Nanobody mutations against a Clostridia L,D-transpeptidase

The target is an L,D-transpeptidase from a Clostridia bacterium, possibly one domain of the full protein.

Target sequence: MSRVVIQLSKAQLRIEKEDGTSLVFPVGVGRPDSPTRTGTFEIIGKETGVKRSAGTRTIYISMYGKICGIFGTAQARAVGRPTTRGCIAMLNKDIEVIYDMVDVGDMVEIIP

Starting nanobody, numbered sequentially along the chain: EVQLVESGGGLVQAGGSLRLSCVASGIIDSSDVMAWYRQPPGNERDWVATILESITFYADSVKGRFTVSRDNAKNTLYLQMNSLEPEDTATYYCWDFDRRIWGQGTLVTVSS

Structure prediction before any mutation:
């Protein structure tokens, strides 16, 4: 099982595999007026070819009964900074990597 | 105290259809995240589909062929499986994300 940690203050996602491999990616996080919630959340779904957007993958997480996601974007300005309304943005090339590393039921930790 | 009981499994020819049911002994809230998993013989348990309210997610291998649904009045989760293939042979389990409970499983065998 891979361990996913999103650090909001750095706008980064880190993923660690059981074999000790670790990767770090820039992400878009919630704006100050619509912040991403902290906590430990469970992946409840995964999807390729997402609807009506330039995103290639979405990983869905449940945040206190509300659905949020880690979603792909083609817009480089959307990552590495607080650009979203609360969900997590990743470049398409980056989410395509982590998509294959996570399973439904894995936990995502979001820290300040 | 809540138990999940799967039924509807059996032997079916490739190309056929089957509908699985998962009945809960307690009340399932529509906001509960419920899922189907399957375990092929000699393999790990794989995610199949998730439902939260009316929102559904599917593993790529079953998308377009399987439909998850639920009837909250009956405390029942369904999996409609169409266009079955031998690779769909597995024990199918329902899972309640909130309660962290599995059903006992129902065996589906797809012959060619």
């Amino acid at each position: 099982m891979s361990r996913v940690v999103i650090q909001l203050s750095k706008a980064q996602l880190r993923i660690e595999k059981e074999d000790g491999t670790s990767l770090v990616f820039p992400v878009g996080v919630g704006r100050p007026d619509s912040p991403t919630r902290t906590g430990t959340f469970e992946i409840i779904g995964k999807e390729t070819g997402v609807k009506r957007s330039a995103g290639t993958r979405t990983i869905y997480i449940s945040m206190y009964g509300k659905i949020c996601g880690i979603f792909g974007t083609a817009q480089a300005r959307a990552v590495g900074r607080p650009t979203t309304r609360g969900c997590i943005a990743m470049l398409n090339k980056d989410i395509e990597v982590i998509y294959d590393m996570v399973d439904v039921g894995d936990m995502v930790e979001i820290i300040p | 105290e809540v138990q999940l009981v799967e039924s509807g499994g059996g032997l079916v020819q490739a190309g056929g259809s089957l509908r699985l049911s998962c009945v809960a002994s307690g009340i399932i809230d529509s906001s509960d995240v419920m899922a189907w998993y399957r375990q092929p013989p000699g393999n790990e348990r794989d995610w199949v589909a998730t439902i939260l309210e009316s929102i559904t997610f599917y593993a790529d291998s079953v998308k377009g062929r399987f439909t998850v649904s639920r009837d909250n009045a009956k405390n029942t989760l369904y999996l409609q499986m169409n266009s079955l293939e031998p690779e769909d042979t597995a024990t199918y389990y329902c899972w309640d994300f909130d309660r962290r409970i599995w059903g006992q499983g129902t065996l589906v065998t797809v012959s060619s």

All structures here are computed, so every effect on binding is a prediction rather than a measurement.

Step 1 makes R100Y in the starting nanobody, our first template. R100, in CDR3, forms a salt bridge with the target's E42. Predicted binding is sharply reduced, and the mutation is dropped. The model cannot place the variant reliably. Tyrosine has no positive charge to pair with glutamate, which probably explains the loss.

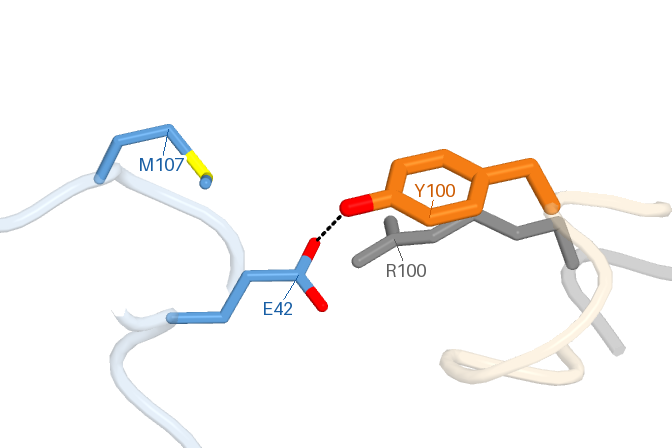
R100Y beside target E42 and M107, with the old side chain in gray, the new one in orange and target residues in blue. Here and below, any dashes link polar atoms that lie close in one sampled model; the text counts only contacts that most of the models share.

Step 2 tries I55F/Y58H, both in CDR2. I55 rests against the target's I67, while Y58 only grazes target K46. Predicted binding improves, and the pair enters the template. F55 and H58 keep those same partners, and the nanobody's framework residue D60 gains a hydrogen bond to Y99 on a target helix. A phenyl ring may cover I67 better, although the two mutations cannot be credited separately.

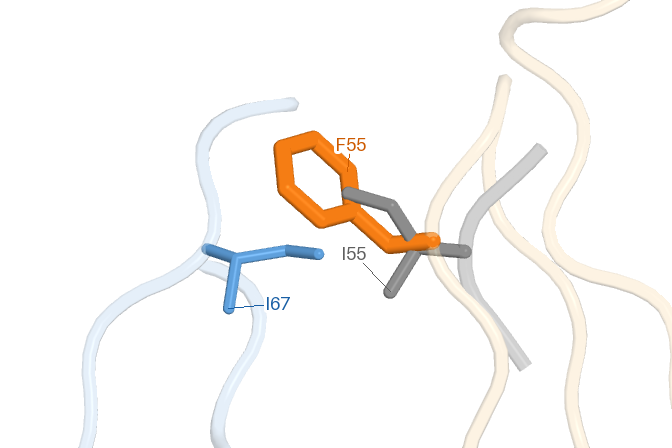
I55F next to target I67.

Step 3 is V33I/F55P. V33, in CDR1, lies against target I44, and F55 against target I67. The variant is far less likely to bind, by the model, so the template stands. No dependable complex emerges. Proline offers less surface than phenylalanine and constrains the backbone, so it could disturb CDR2, but a contribution from I33 cannot be excluded.

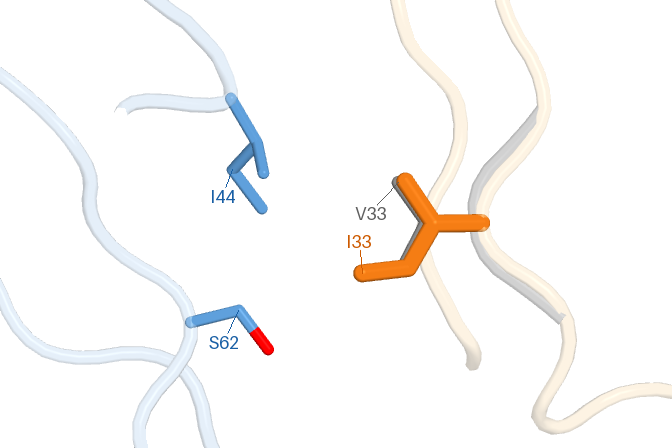
V33I near target I44 and S62, with the variant overlaid on the earlier design's pose.

Step 4 combines F55Y/F97Y. F55 covers target I67, and F97, in CDR3, sits among the target's E42, I44 and V104. Predicted binding falls steeply, and neither mutation is kept. The binding geometry becomes uncertain. Each change adds a hydroxyl to a ring with greasy neighbors, and burying one without a hydrogen-bond partner could be costly at either site.

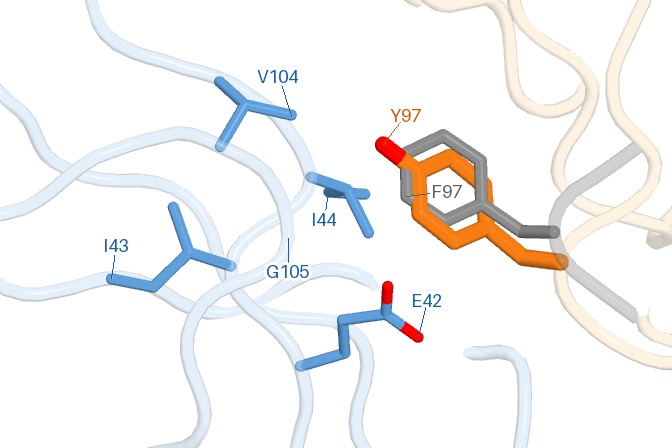
F97Y among target E42, I43, I44, V104 and G105.

Step 5 tests T50Q/F55Y. T50, in CDR2, hydrogen-bonds to the backbone of target I44 and also nestles against that residue, while F55 meets target I67. By the model, binding is much less likely, and the pair is discarded. There is no trustworthy structure to inspect. Glutamine may be too long to reproduce threonine's close backbone contact, though Y55, shared with the previous step, is also a suspect.

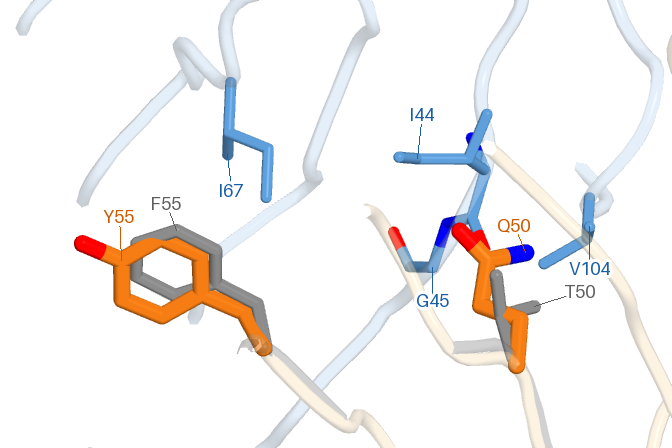
T50Q/F55Y overlaid on the earlier design's pose, with target I44, G45, I67 and V104.

Step 6 introduces V33I/F55L, changing the residues that lean on target I44 and I67, respectively. Predicted binding is reduced, and the template stays. I33 still contacts I44, but L55 hardly reaches I67. That thinner contact suggests that position 55 needs the reach of a ring, though leucine is not tested alone.

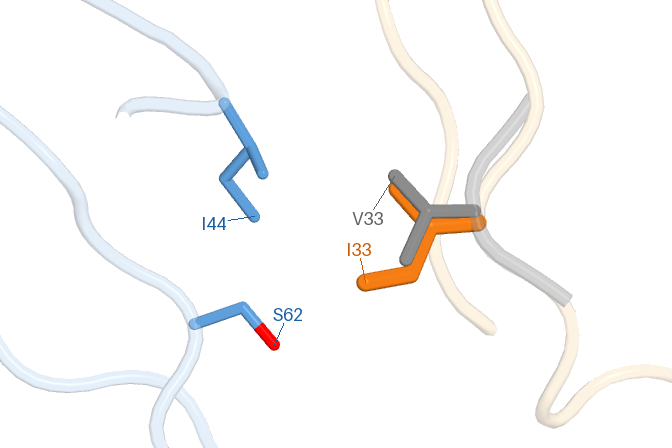
V33I beside target I44 and S62.

Step 7 is the single mutation L52K, at a CDR2 residue that touches target I67. This one is more likely to bind, by the model, and becomes the template. K52 keeps I67 and extends to G65 in a target loop. Nearby, the nanobody's F57 gains contact with target E47, and H58 makes a backbone hydrogen bond to that same glutamate. Lysine's long hydrocarbon stem can plausibly do leucine's job while carrying a polar tip out toward the loop.

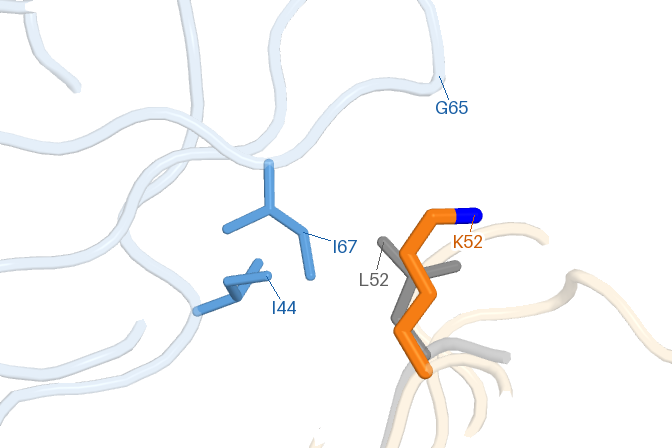
L52K with target I44, G65 and I67.

Step 8 pairs V33I/F57I. V33 touches target I44, and F57, in CDR2, spans the target's E47, Y60 and I67. The result is a large reduction in predicted binding, so neither is adopted. The model settles on no convincing arrangement, leaving no contacts to explain the result or to show which mutation matters.

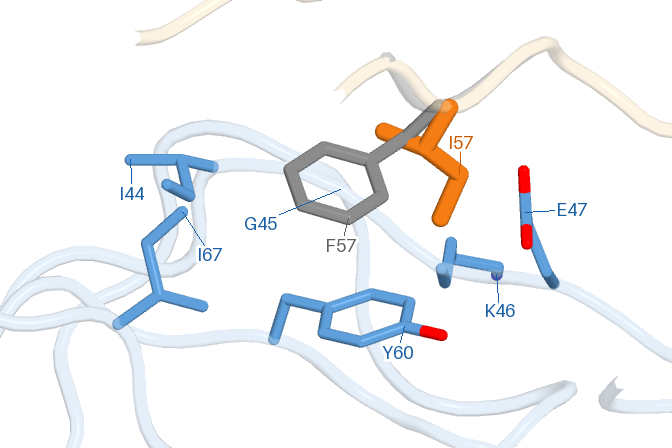
F57I overlaid on the earlier design's pose, near target I44, G45, K46, E47, Y60 and I67.

Step 9 makes F57L/R100I, replacing the ring that lies across target E47, Y60 and I67 and the arginine paired with target E42. Predicted binding is greatly reduced, and the template is retained. L57 touches target G45 and Y60, and F55 picks up Y60 too, but I100 finds no lasting partner. H58 loses its hydrogen bond to target E47, and D60 loses those to target Y99 and the T48 backbone. The missing salt bridge is a likely cause, given step 1, and the lost hydrogen bonds may add to it.

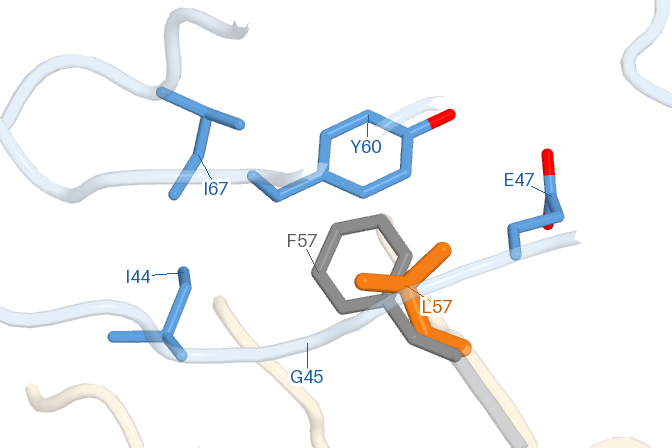
F57L among target I44, G45, E47, Y60 and I67.

Step 10 changes the same residues with F57Y/R100L, again starting from F57 on target E47, Y60 and I67, and R100 on target E42. The model makes binding far less likely, and both are set aside. The nanobody's placement is unreliable. Leucine cannot form the salt bridge, which could account for the outcome without telling us much about Y57.

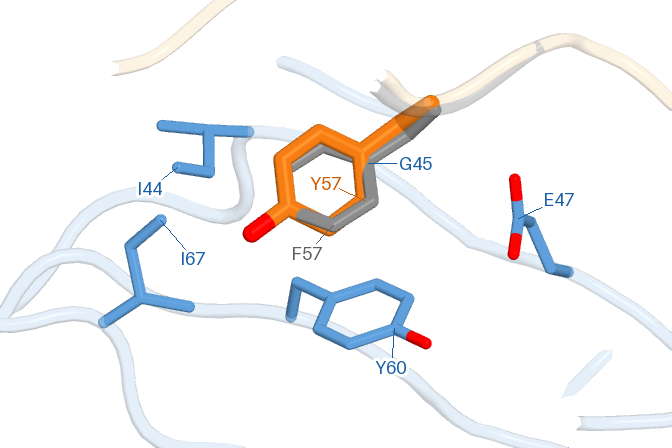
F57Y near target I44, G45, E47, Y60 and I67, overlaid on the earlier design's pose.

Step 11 tries V33E/F57V. V33 meets target I44, while F57 contacts target E47, Y60 and I67. Predicted binding drops heavily, so the template holds. No credible complex is found. Putting a carboxylate against hydrophobic I44 is a plausible problem, but the simultaneous shrinking of residue 57 prevents a firm assignment.

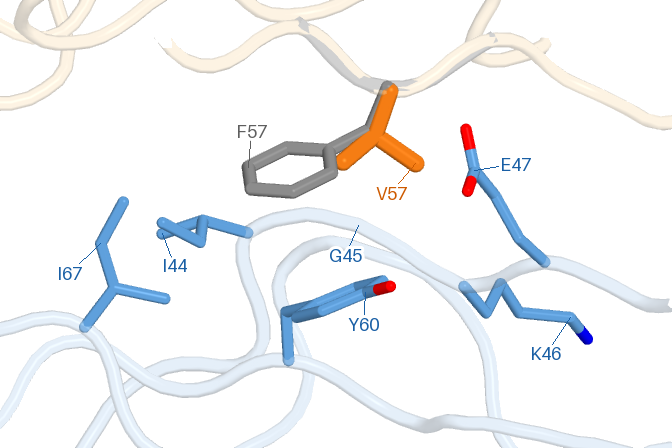
F57V overlaid on the earlier design's pose, with target I44, G45, K46, E47, Y60 and I67.

Step 12 is K52T/R100Y. K52 reaches target G65 and I67, and R100 pairs with target E42. This variant is much less likely to bind, by the model, and is not carried forward. Its orientation on the target is unresolved. R100Y alone had a similar effect in step 1, so little can be inferred about the shorter side chain at 52.

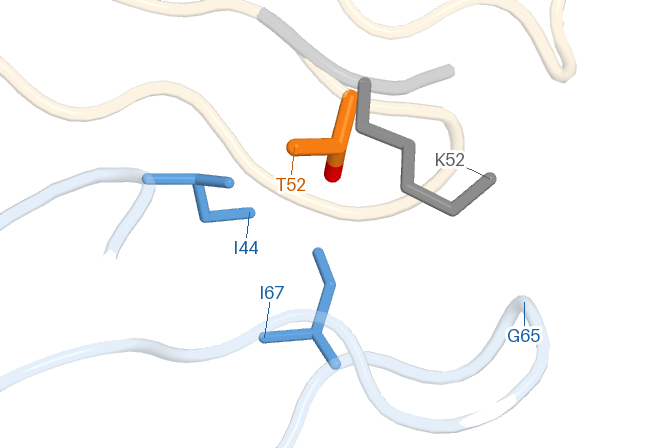
K52T near target I44, G65 and I67, overlaid on the earlier design's pose.

Step 13 makes D98N, at a CDR3 residue with no persistent target contact. Predicted binding is essentially unchanged, and the template keeps D98. N98 also stays clear of the target, although F57 picks up a contact with target G45. Removing a charge that has no partner across the interface apparently matters little here.

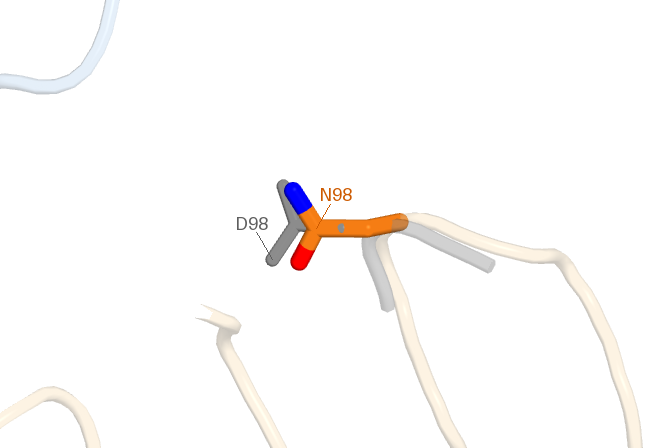
D98N, with no target residue close enough to draw.

Step 14 combines F57I/D98N. F57 lies over target E47, Y60 and I67, while D98 has no regular partner on the target. Predicted binding is improved, and both mutations join the template. I57 runs along the target's G45, K46 and E47 strand and keeps Y60. F55 now contacts Y60 as well as I67, though H58 loses its backbone hydrogen bond to E47.

The smaller branched side chain may fit the strand while making room for F55. Since D98N was neutral alone, F57I is the likelier contributor. Yet it fared very differently alongside V33I in step 8, so its effect seems to depend on the accompanying mutation.

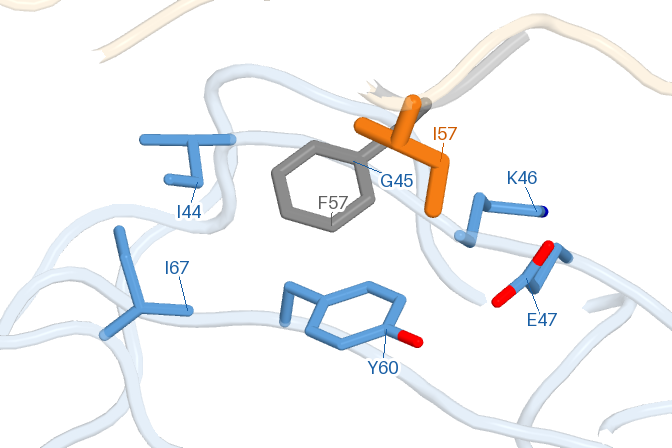
F57I alongside target I44, G45, K46, E47, Y60 and I67.

Step 15 tests I57M/R100W. I57 contacts target G45, K46, E47 and Y60, and R100 holds the salt bridge to target E42. A steep fall in predicted binding leaves the template as it is. The model gives no dependable docking. Tryptophan's bulk presumably cannot replace arginine's charge, and that obscures any effect of methionine.

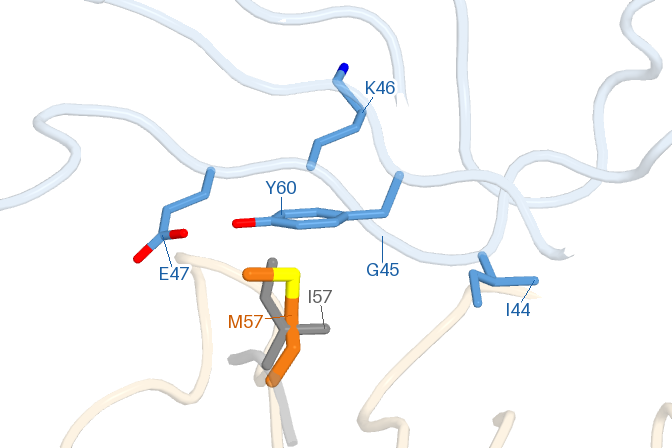
I57M overlaid on the earlier design's pose, beside target I44, G45, K46, E47 and Y60.

Step 16 introduces T50R/F55I. T50 touches target I44 and hydrogen-bonds to its backbone, while F55 covers target Y60 and I67. Binding becomes far less likely, by the model, and the pair is rejected. The predicted complex is too uncertain to read. Arginine may crowd a site that suits threonine, and returning to isoleucine at 55 may give up useful ring contacts.

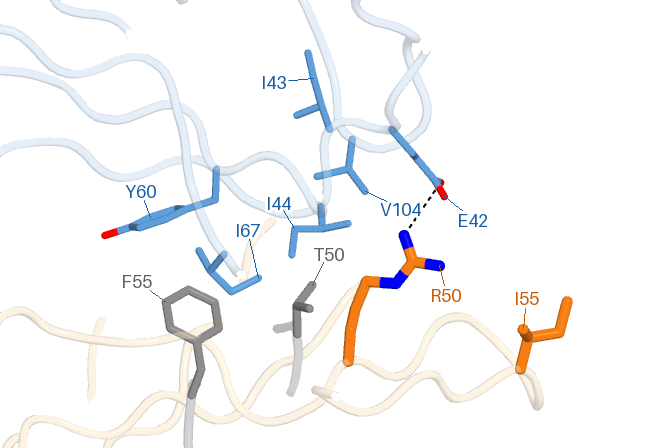
T50R/F55I with target E42, I43, I44, Y60, I67 and V104.

Step 17 is R100G alone, removing the side chain that pairs with target E42. Predicted binding is strongly reduced, so arginine stays. G100 makes no sustained contact with the target. Glycine adds no bulk that could clash, so this supports the loss of the salt bridge as the common problem at position 100, though extra loop flexibility could contribute here.

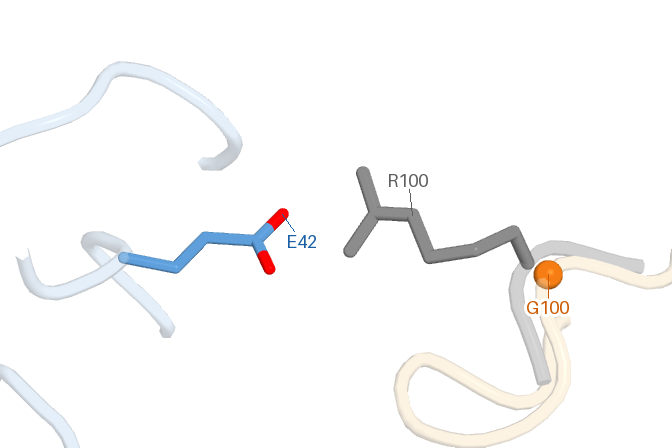
R100G near target E42.

Step 18 makes V33I/I57V. V33 touches target I44, and I57 lies along target G45, K46, E47 and Y60. Predicted binding improves, making this the new template. I33 keeps I44, and V57 retains E47 and Y60 but gives up G45 and K46. K52 also stops nestling against target G65.

The contacts do not explain the gain. One residue grows by a carbon while the other shrinks by one, so a better combined fit is possible. That would agree with step 8, where isoleucine at both positions did poorly, and it points to E33 as the likelier problem in step 11.

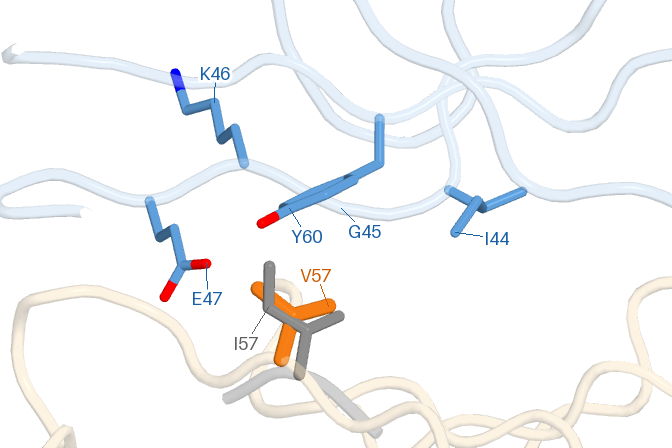
I57V next to target I44, G45, K46, E47 and Y60.

Step 19 tries H58Y/F97K. H58 skims target K46 and E47, and F97 sits against target E42, I44 and V104. The variant is far less likely to bind, by the model, and is dropped. The nanobody shifts position, with K97 only brushing target E42 and G105, and Y58 grazing E47. I33 loses target I44, and K52 loses both target I67 and its hydrogen bond to the G65 backbone.

New contacts from the nanobody's W47, V57 and D60 to target Y60, I67 and E47, respectively, evidently do not compensate. Y58 was accommodated in the starting design, so losing the hydrophobic ring at 97 is the more probable cause.

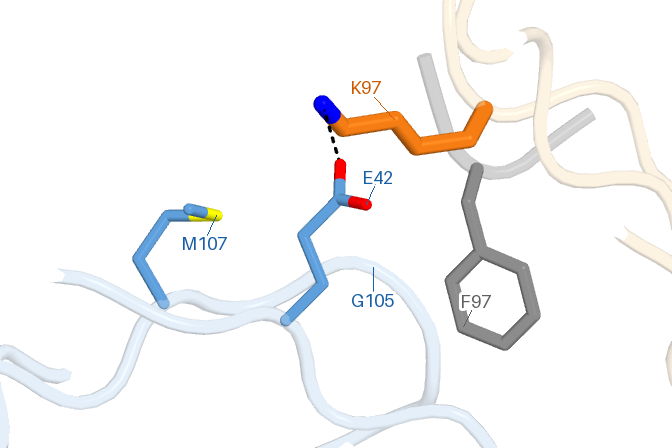
F97K near target E42, G105 and M107, with the old binder overlaid on the new pose.

The best design overall comes from step 18 and carries V33I/L52K/I55F/F57V/Y58H/D98N relative to the start. Its predicted binding is greatly improved, and its interface is modeled with confidence.

Final sequence: EVQLVESGGGLVQAGGSLRLSCVASGIIDSSDIMAWYRQPPGNERDWVATIKESFTVHADSVKGRFTVSRDNAKNTLYLQMNSLEPEDTATYYCWDFNRRIWGQGTLVTVSS

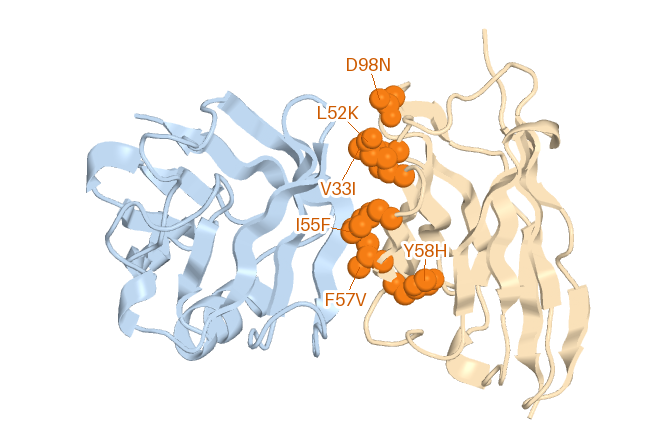
The whole final complex, with the target in pale blue, the binder in pale orange and side chains that differ from the start as orange spheres.

The predictions favor a binder that covers the hydrophobic patch along the target's E42 to T48 strand and meets the acidic residues near its ends with positive charges. The clearest preference is for R100 opposite target E42, since every uncharged replacement tried comes with a large predicted loss. Around target I44, the favored set is a branched hydrophobic residue at 33, a small hydrogen-bonding threonine at 50 and phenylalanine at 97, which also covers target V104.

Across the rest of CDR2, the model favors lysine at 52, touching target I67 and hydrogen-bonding to the G65 backbone, and phenylalanine at 55 over target Y60 and I67. Position 57 does best with a compact branched side chain against target E47 and Y60, chosen together with residue 33. The framework contacts are never mutated but look worth preserving: W47 against target G45, K46 and V104, D60 hydrogen-bonded to target T48 and Y99, and K63 paired with target E47.

The predictions argue against removing the charge at 100, placing charged residues at 33 or 97, lengthening residue 50, and shrinking or adding a hydroxyl to the rings at 55 and 97. Apart from position 100, those cautions rest on paired mutations and are correspondingly less certain.